# Substitutions in a nanobody directed at a bacterial Aha1-like protein

The target is a bacterial Activator of Hsp90 ATPase homolog 1-like protein, possibly a single domain of it: MSVSEIFEIPKFYYFESGNDFSGSKGDFAYKIANGEKLKCMTWHGRLCSMKAEIEHEAEFDRTQEGFDQLIKWLEEMYKS

The starting binder is a 120-residue nanobody: QVQLQESGGGLVQAGGSLRLSCAASGSIGRVISTDWDRQAPGKQRELVATIFSGGQIVYADSVKGRFTISRDNAKNTVYLQMNSLKPEDTAVYYCNANVRITAGYLEEYWGQGTQVTVSS

The predicted pose of the binder on its target:
Amino acid sequence: MSVSEIFEIPKFYYFESGNDFSGSKGDFAYKIANGEKLKCMTWHGRLCSMKAEIEHEAEFDRTQEGFDQLIKWLEEMYKS
Amino acid sequence: QVQLQESGGGLVQAGGSLRLSCAASGSIGRVISTDWDRQAPGKQRELVATIFSGGQIVYADSVKGRFTISRDNAKNTVYLQMNSLKPEDTAVYYCNANVRITAGYLEEYWGQGTQVTVSS
């Protein structure tokens, strides 16, 4: 099972059970929303996702493999 | 190589409280997080709460404000304080330890579970 080396994010089944997750590292912020697909949004600053200017977003399959891809994508957004 | 033992389950009336314990032994130095999960008959296992080695805590929406996860590093024990219990909380509760095997990968170690039954 893969795990982020950068972020403290719950395992896939947390989202599969209908939970969303928001986190930050420094000024970098992100939200992972469950649904038909997993959606991840990123931005900078202290605002929540509803009020922030979203800088990047992507969708991934609602599967373990899609979640693993989401985590790698999120790490790339942080590093860029 | 991590052994986990849950305790503290039982029968309690709705509105009551229980405190679960998850004692860890073995090669615990590489544990990156400890979870409390639950599974009711005929339902999928769900994550209830997680405490990360860095101190961050995550709760499922269904238990926020009622459950508190905590850790006593001296005893290698993670607790789940469950308040305002509801019949919907009835399940077998498991602790699991997430251990980093190599960069970017974890392995899970599970306890045997402890039954929590909440009567109306």
């Amino acid at each position: 099972m893969s795990v982020s080396e950068i972020f403290e994010i719950p395992k896939f089944y947390y989202f599969e059970s209908g939970n969303d997750f928001s986190g930050s590292k420094g000024d970098f912020a992100y939200k992972i929303a469950n649904g038909e697909k997993l959606k991840c949004m990123t931005w900078h600053g202290r605002l929540c996702s509803m009020k922030a200017e979203i800088e990047h977003e992507a969708e991934f399959d609602r599967t373990q493999e899609g979640f693993d891809q989401l985590i790698k994508w999120l790490e790339e957004m942080y590093k860029s | 190589q991590v052994q986990l033992q849950e305790s503290g389950g039982g029968l309690v009336q709705a509105g009551g409280s229980l405190r679960l314990s998850c004692a860890a032994s073995g090669s615990i130095g590489r544990v990156i997080s400890t979870d409390w999960d639950r599974q009711a008959p005929g339902k999928q296992r769900e994550l209830v709460a997680t405490i990360f080695s860095g101190g961050q805590i995550v709760y499922a929406d269904s238990v926020k404000g009622r459950f508190t996860i905590s850790r006593d590093n001296a005893k290698n024990t993670v607790y789940l304080q469950m308040n305002s219990l509801k019949p919907e909380d009835t399940a077998v509760y498991y602790c699991n330890a997430n251990v980093r095997i190599t960069a970017g990968y974890l392995e899970e170690y599970w306890g045997q579970g402890t039954q929590v039954t909440v009567s109306s």

The site comprises the target's N-terminal loop (including Met1 to Val3, Glu5 and Glu8 to Lys11), helical Tyr13, Tyr14 and Ser17, loop residues Gly18 and Asn19, and strand residue Phe21. The binder's CDR3 lies along the N-terminus, CDR2 covers Glu8 to Pro10, and framework residues meet the tyrosines. Numbering is sequential along each chain and follows no antibody scheme.

Nothing here has been measured, and every structure and outcome is a prediction. Each mutant is made from, and compared with, the best design so far, called the working design.

## F52L

The predicted verdict on F52L is a severely impaired binder. In CDR2, Phe52 rests against the target's Glu8 and Ile9, whereas the leucine mutant cannot be placed reliably on the target. Leucine is also hydrophobic, so the loop probably needs the breadth of an aromatic ring.

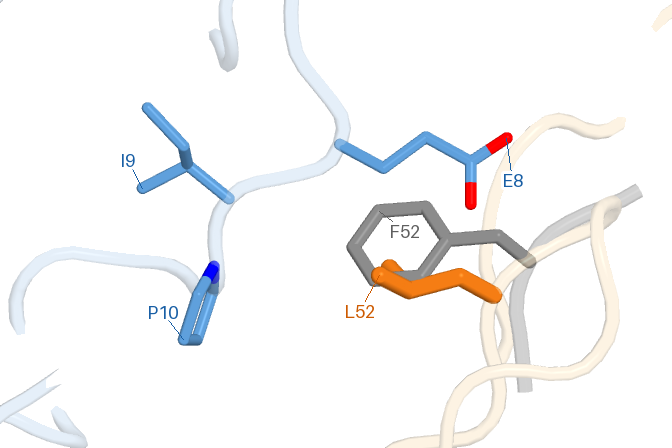
F52L beside Glu8, Ile9 and Pro10, with the old side chain gray, the new one orange and target residues blue. In every panel, a dashed line is a polar contact in that particular model; the text follows the consensus of the predictions, so the two can differ.

## F52W

After F52W, the modelled interface is less stable. The larger ring keeps the contacts with the target's Glu8 and Ile9 and reaches Pro10. However, the binder's Gly54 loses its backbone hydrogen bond to Glu8, while Ile32 and Asn98 no longer lie against the target's Val3 and Lys11, respectively. These losses may outweigh the added surface.

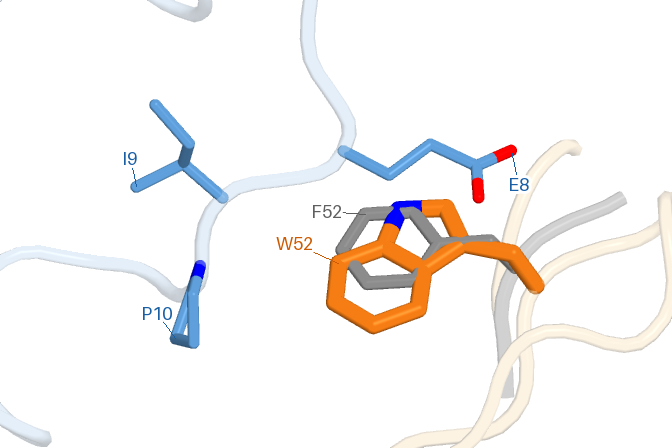
F52W beside the target's Glu8, Ile9 and Pro10.

## L106S

Introduced into CDR3, L106S is expected to preserve binding. Leu106 covers the target's Met1 and Val3 and shares a backbone hydrogen bond with Met1; serine instead bonds to the backbone of Ser2. The binder's Gly104 loses its bond to Val3, and the Ile32 and Asn98 packing disappears. The new polar contact may compensate, but leucine is retained.

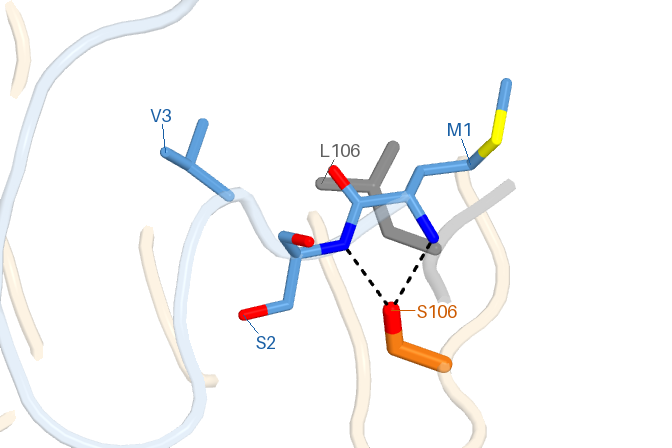
L106S beside the target's Met1, Ser2 and Val3.

## R100I

The R100I mutant is predicted to be an impaired binder. Arg100 in CDR3 forms a salt bridge with the target's Glu5, whereas isoleucine only grazes Val3, and the binder's Asn98 stops packing against Lys11. Removing a positive charge beside an acidic residue is the likely cost.

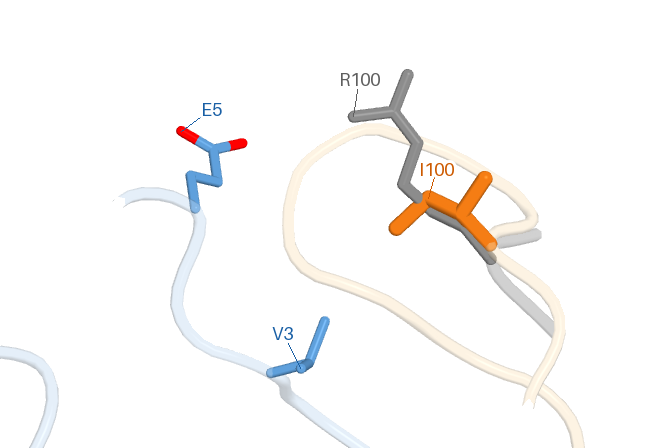
R100I beside the target's Val3 and Glu5.

## Y59H

With Y59H, the computed interface is about as stable as before. This CDR2 position hydrogen-bonds to the target's Tyr14 through its backbone, which histidine does equally well. The side chain seems to matter little, and tyrosine stays.

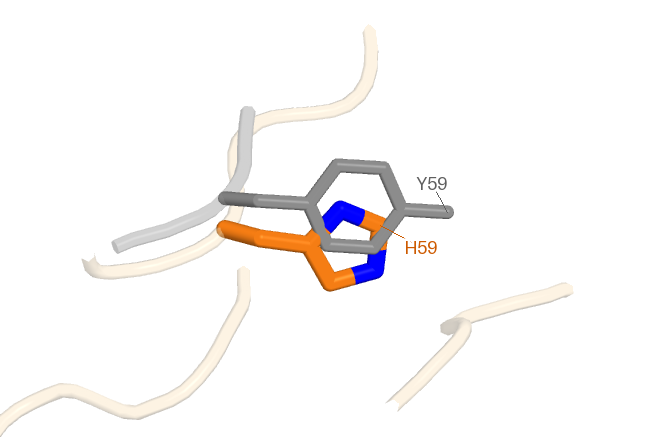
Y59H, with no target residue near enough to be drawn.

## G54S

Placed in CDR2, G54S tightens predicted binding. Gly54 can offer the target's Glu8 only a backbone hydrogen bond, whereas serine bonds through its side chain, a small hydroxyl being a natural partner for glutamate. The binder's Glu108 also gains packing against Lys11, although the Ile32 contact with Val3 and the Asn98 packing against Lys11 are lost. This mutant becomes the working design.

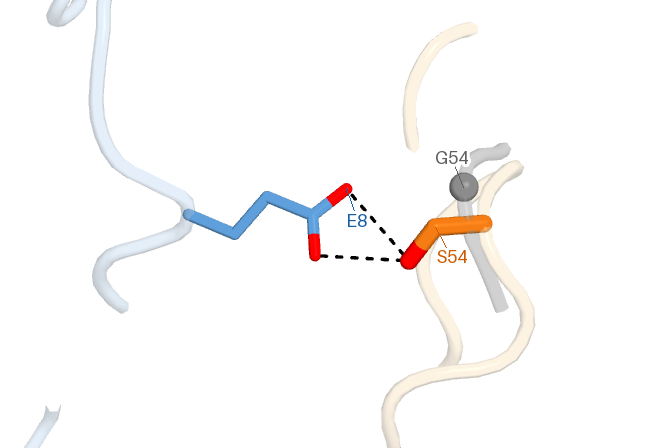
G54S beside the target's Glu8.

## E108R

For E108R, the prediction is a greatly impaired binder. Glu108 in CDR3 lies against the target's Lys11 and forms a salt bridge with it; with arginine, no dependable binding arrangement emerges. The reversal puts like charges together, which probably disrupts the polar cluster around the lysine.

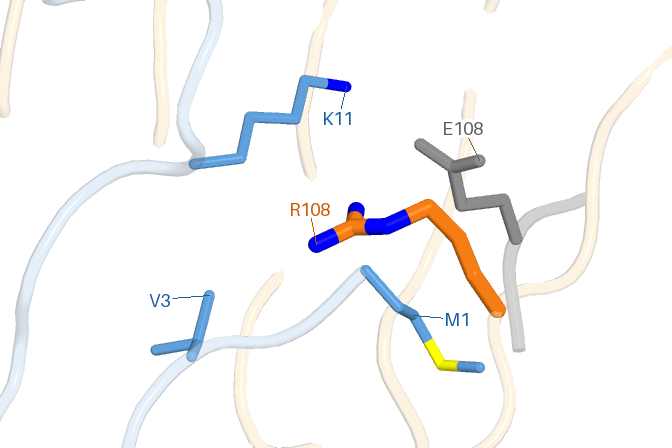
E108R beside the target's Met1, Val3 and Lys11.

## Y105D

The modelled interface after Y105D is roughly as stable as that of the working design. Tyr105 in CDR3 leans on the target's Met1 and Ser2, while aspartate only brushes Met1, Ser2 and Val3. The ring apparently contributes little at this end of the site, but the substitution brings no gain and is not kept.

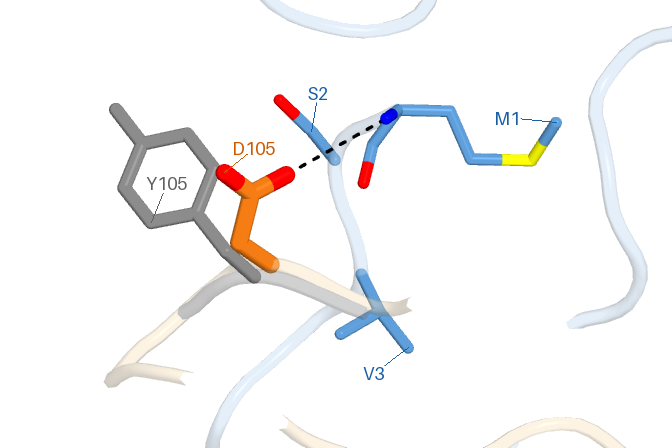
Y105D beside the target's Met1, Ser2 and Val3.

## D35N

Made in CDR1, D35N is predicted to loosen binding sharply. Asp35 forms a salt bridge with the target's Lys11, which asparagine scarcely reaches. The binder also loses the hydrogen bond from Asn98 to Lys11 and the backbone bonds from Gly104 to Val3 and Leu106 to Met1. Because the two side chains are almost the same size, the missing charge is the likely cause.

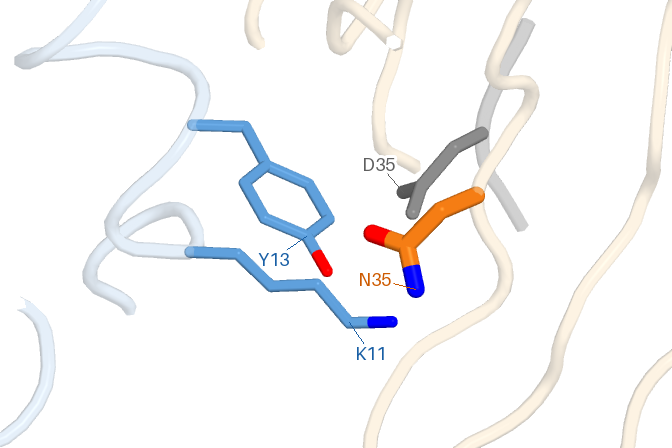
D35N beside the target's Lys11 and Tyr13.

## F52N

The computed verdict on F52N is a badly impaired binder. The phenylalanine's contacts with the target's Glu8 and Ile9 give way to a complex with no well-defined geometry. Like leucine, asparagine lacks a broad ring, and its polarity probably suits Ile9 poorly.

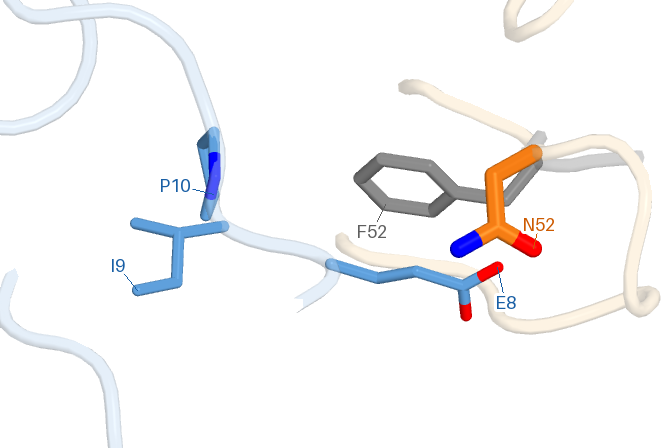
The F52N mutant laid onto the earlier design's pose, beside the target's Glu8, Ile9 and Pro10.

## F52W in the presence of Ser54

This time, F52W makes the predicted interface more stable. Tryptophan again extends the contact from the target's Glu8 and Ile9 to Pro10, and only a hydrogen bond from the binder's Asn96 to Lys11 is lost.

The sole sequence difference from the earlier tryptophan mutant is Ser54. Plausibly, serine holds Glu8 beside the larger ring where the glycine backbone could not. The Ile32 and Asn98 packing is also already absent, so it cannot be lost again. The working design now carries both G54S and F52W.

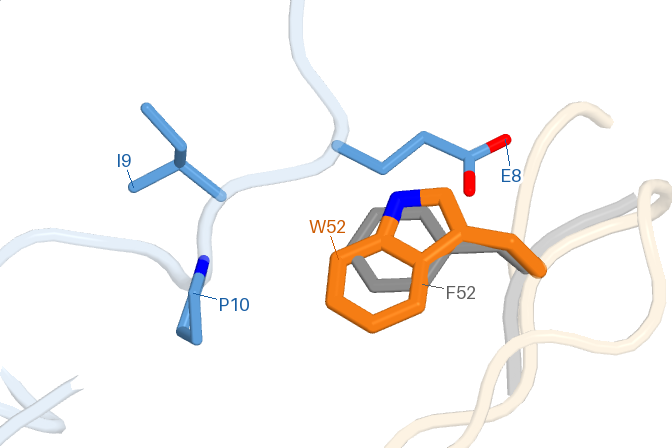
F52W beside the target's Glu8, Ile9 and Pro10.

## G104H

Built into CDR3, G104H weakens modelled binding. Gly104 pairs backbone to backbone with the target's Val3, whereas histidine makes only a glancing contact with Glu5. The binder's Leu106 shifts from Met1 to Ser2, and Tyr105 leaves Ser2, although Asn96 regains its bond to Lys11. A side chain here may push the loop out of register. The lost backbone bonds are probably not the whole explanation, since L106S sheds them without penalty.

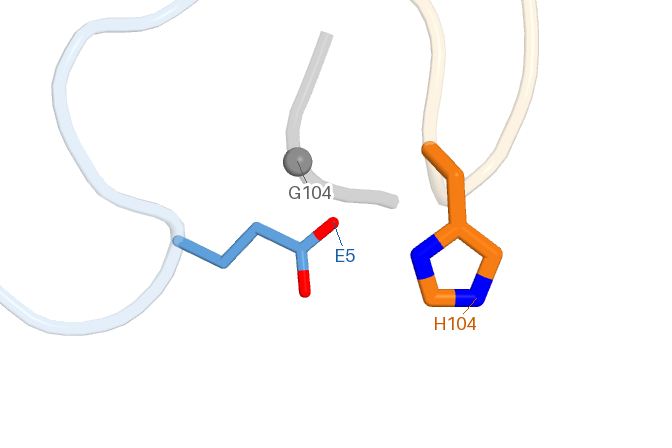
G104H beside the target's Glu5, with the old binder laid onto the new pose.

## R30S

The R30S mutant is predicted to be an equivalent binder. Neither arginine nor serine at this CDR1 position makes a persistent contact with the target, which fits the neutral result. Arginine remains.

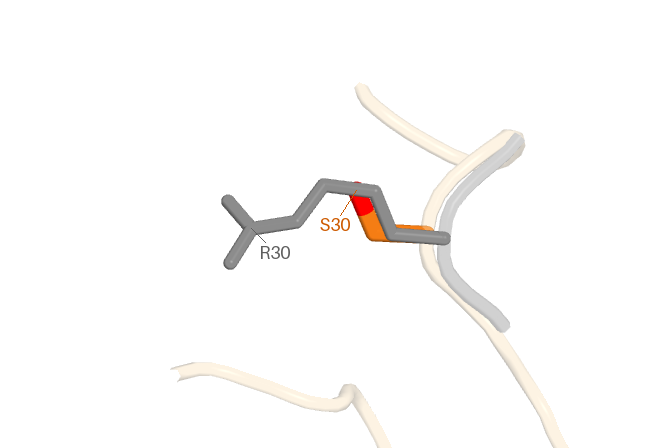
R30S, with no target residue close enough to appear.

## D35L

After D35L, the interface is expected to be far less stable. The salt bridge to the target's Lys11 disappears, and leucine merely skims Tyr13. The binder's Asn98 and Gly104 lose their hydrogen bonds to Lys11 and Val3, while Leu106 replaces Tyr105 against Ser2. Both a polar and a hydrophobic neutral replacement thus fare badly, pointing to a need for negative charge.

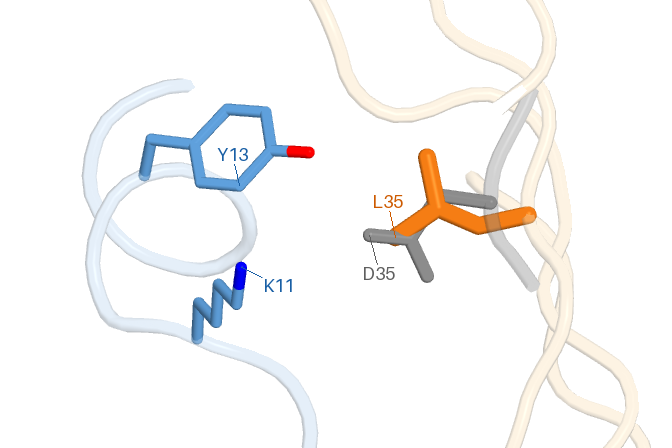
D35L beside the target's Lys11 and Tyr13.

## S54Y

In the working design, S54Y greatly loosens predicted binding. Ser54 hydrogen-bonds to the target's Glu8, but the tyrosine mutant finds no convincing placement. Tyrosine also has a hydroxyl, though at the end of a bulky ring that probably cannot fit where glycine and serine do.

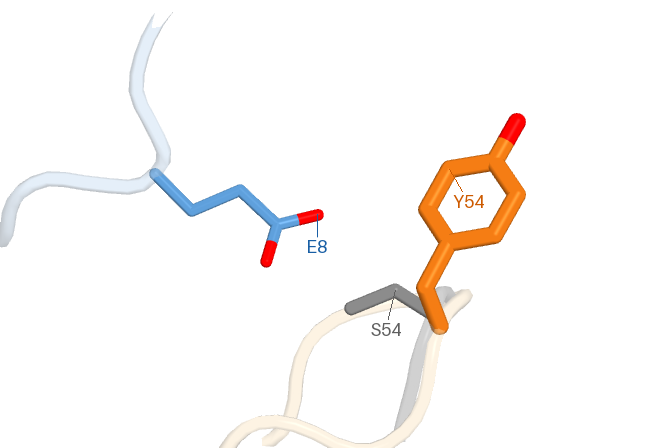
The S54Y mutant laid onto the earlier design's pose, beside the target's Glu8.

## W52E

The prediction for W52E is a heavily impaired binder. Trp52 spans the target's Glu8, Ile9 and Pro10, whereas the glutamate mutant yields no trustworthy complex. As with leucine and asparagine, losing the ring is the likely problem, perhaps compounded by repulsion from Glu8.

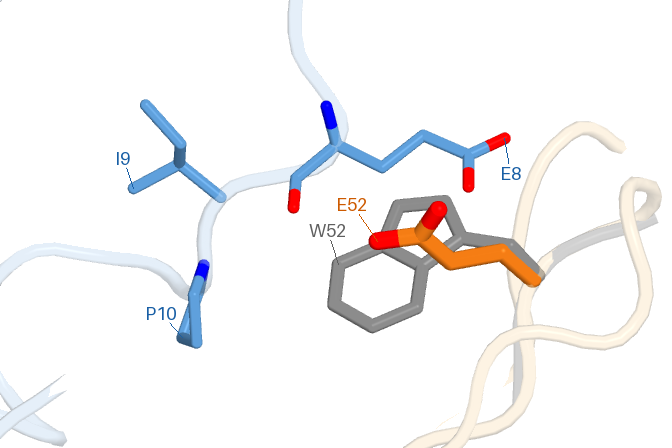
The W52E mutant laid onto the earlier design's pose, beside the target's Glu8, Ile9 and Pro10.

## The resulting design

The best design overall carries G54S and F52W, and its predicted binding is far better than that of the starting nanobody: QVQLQESGGGLVQAGGSLRLSCAASGSIGRVISTDWDRQAPGKQRELVATIWSSGQIVYADSVKGRFTISRDNAKNTVYLQMNSLKPEDTAVYYCNANVRITAGYLEEYWGQGTQVTVSS

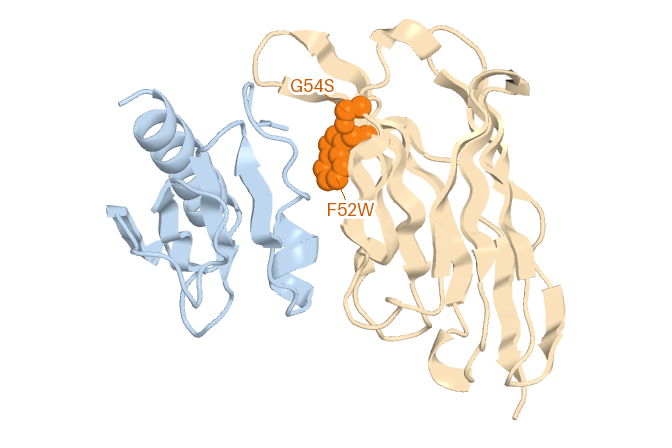
The whole final complex, with the target pale blue, the binder pale orange and the side chains that differ from the start as orange spheres.

## What the target asks of a binder

The predictions favor acidic side chains at binder positions 35 and 108, both paired with the target's Lys11. Neutralizing the first or reversing the second is very costly. Over the target's Glu8 to Pro10, they favor an aromatic ring at position 52 and a small hydrogen-bonding residue at 54. Tryptophan surpasses phenylalanine only with Ser54 in place, and non-aromatic residues at 52 or bulk at 54 are best avoided.

Along the target's N-terminus, glycine is preferred to histidine at binder position 104. Arginine is preferred to isoleucine at 100, although its salt bridge to Glu5 is not among the final design's contacts. Positions 30, 59, 105 and 106 each tolerate the one replacement tried.

The binder's Asp37, Arg45, Leu47 and Val58 complete the modelled interface around the target's Tyr13, Tyr14 and Phe21, with Gln56 at Glu8 and Asp61 at Asn19. None is varied here, so their side-chain requirements remain untested.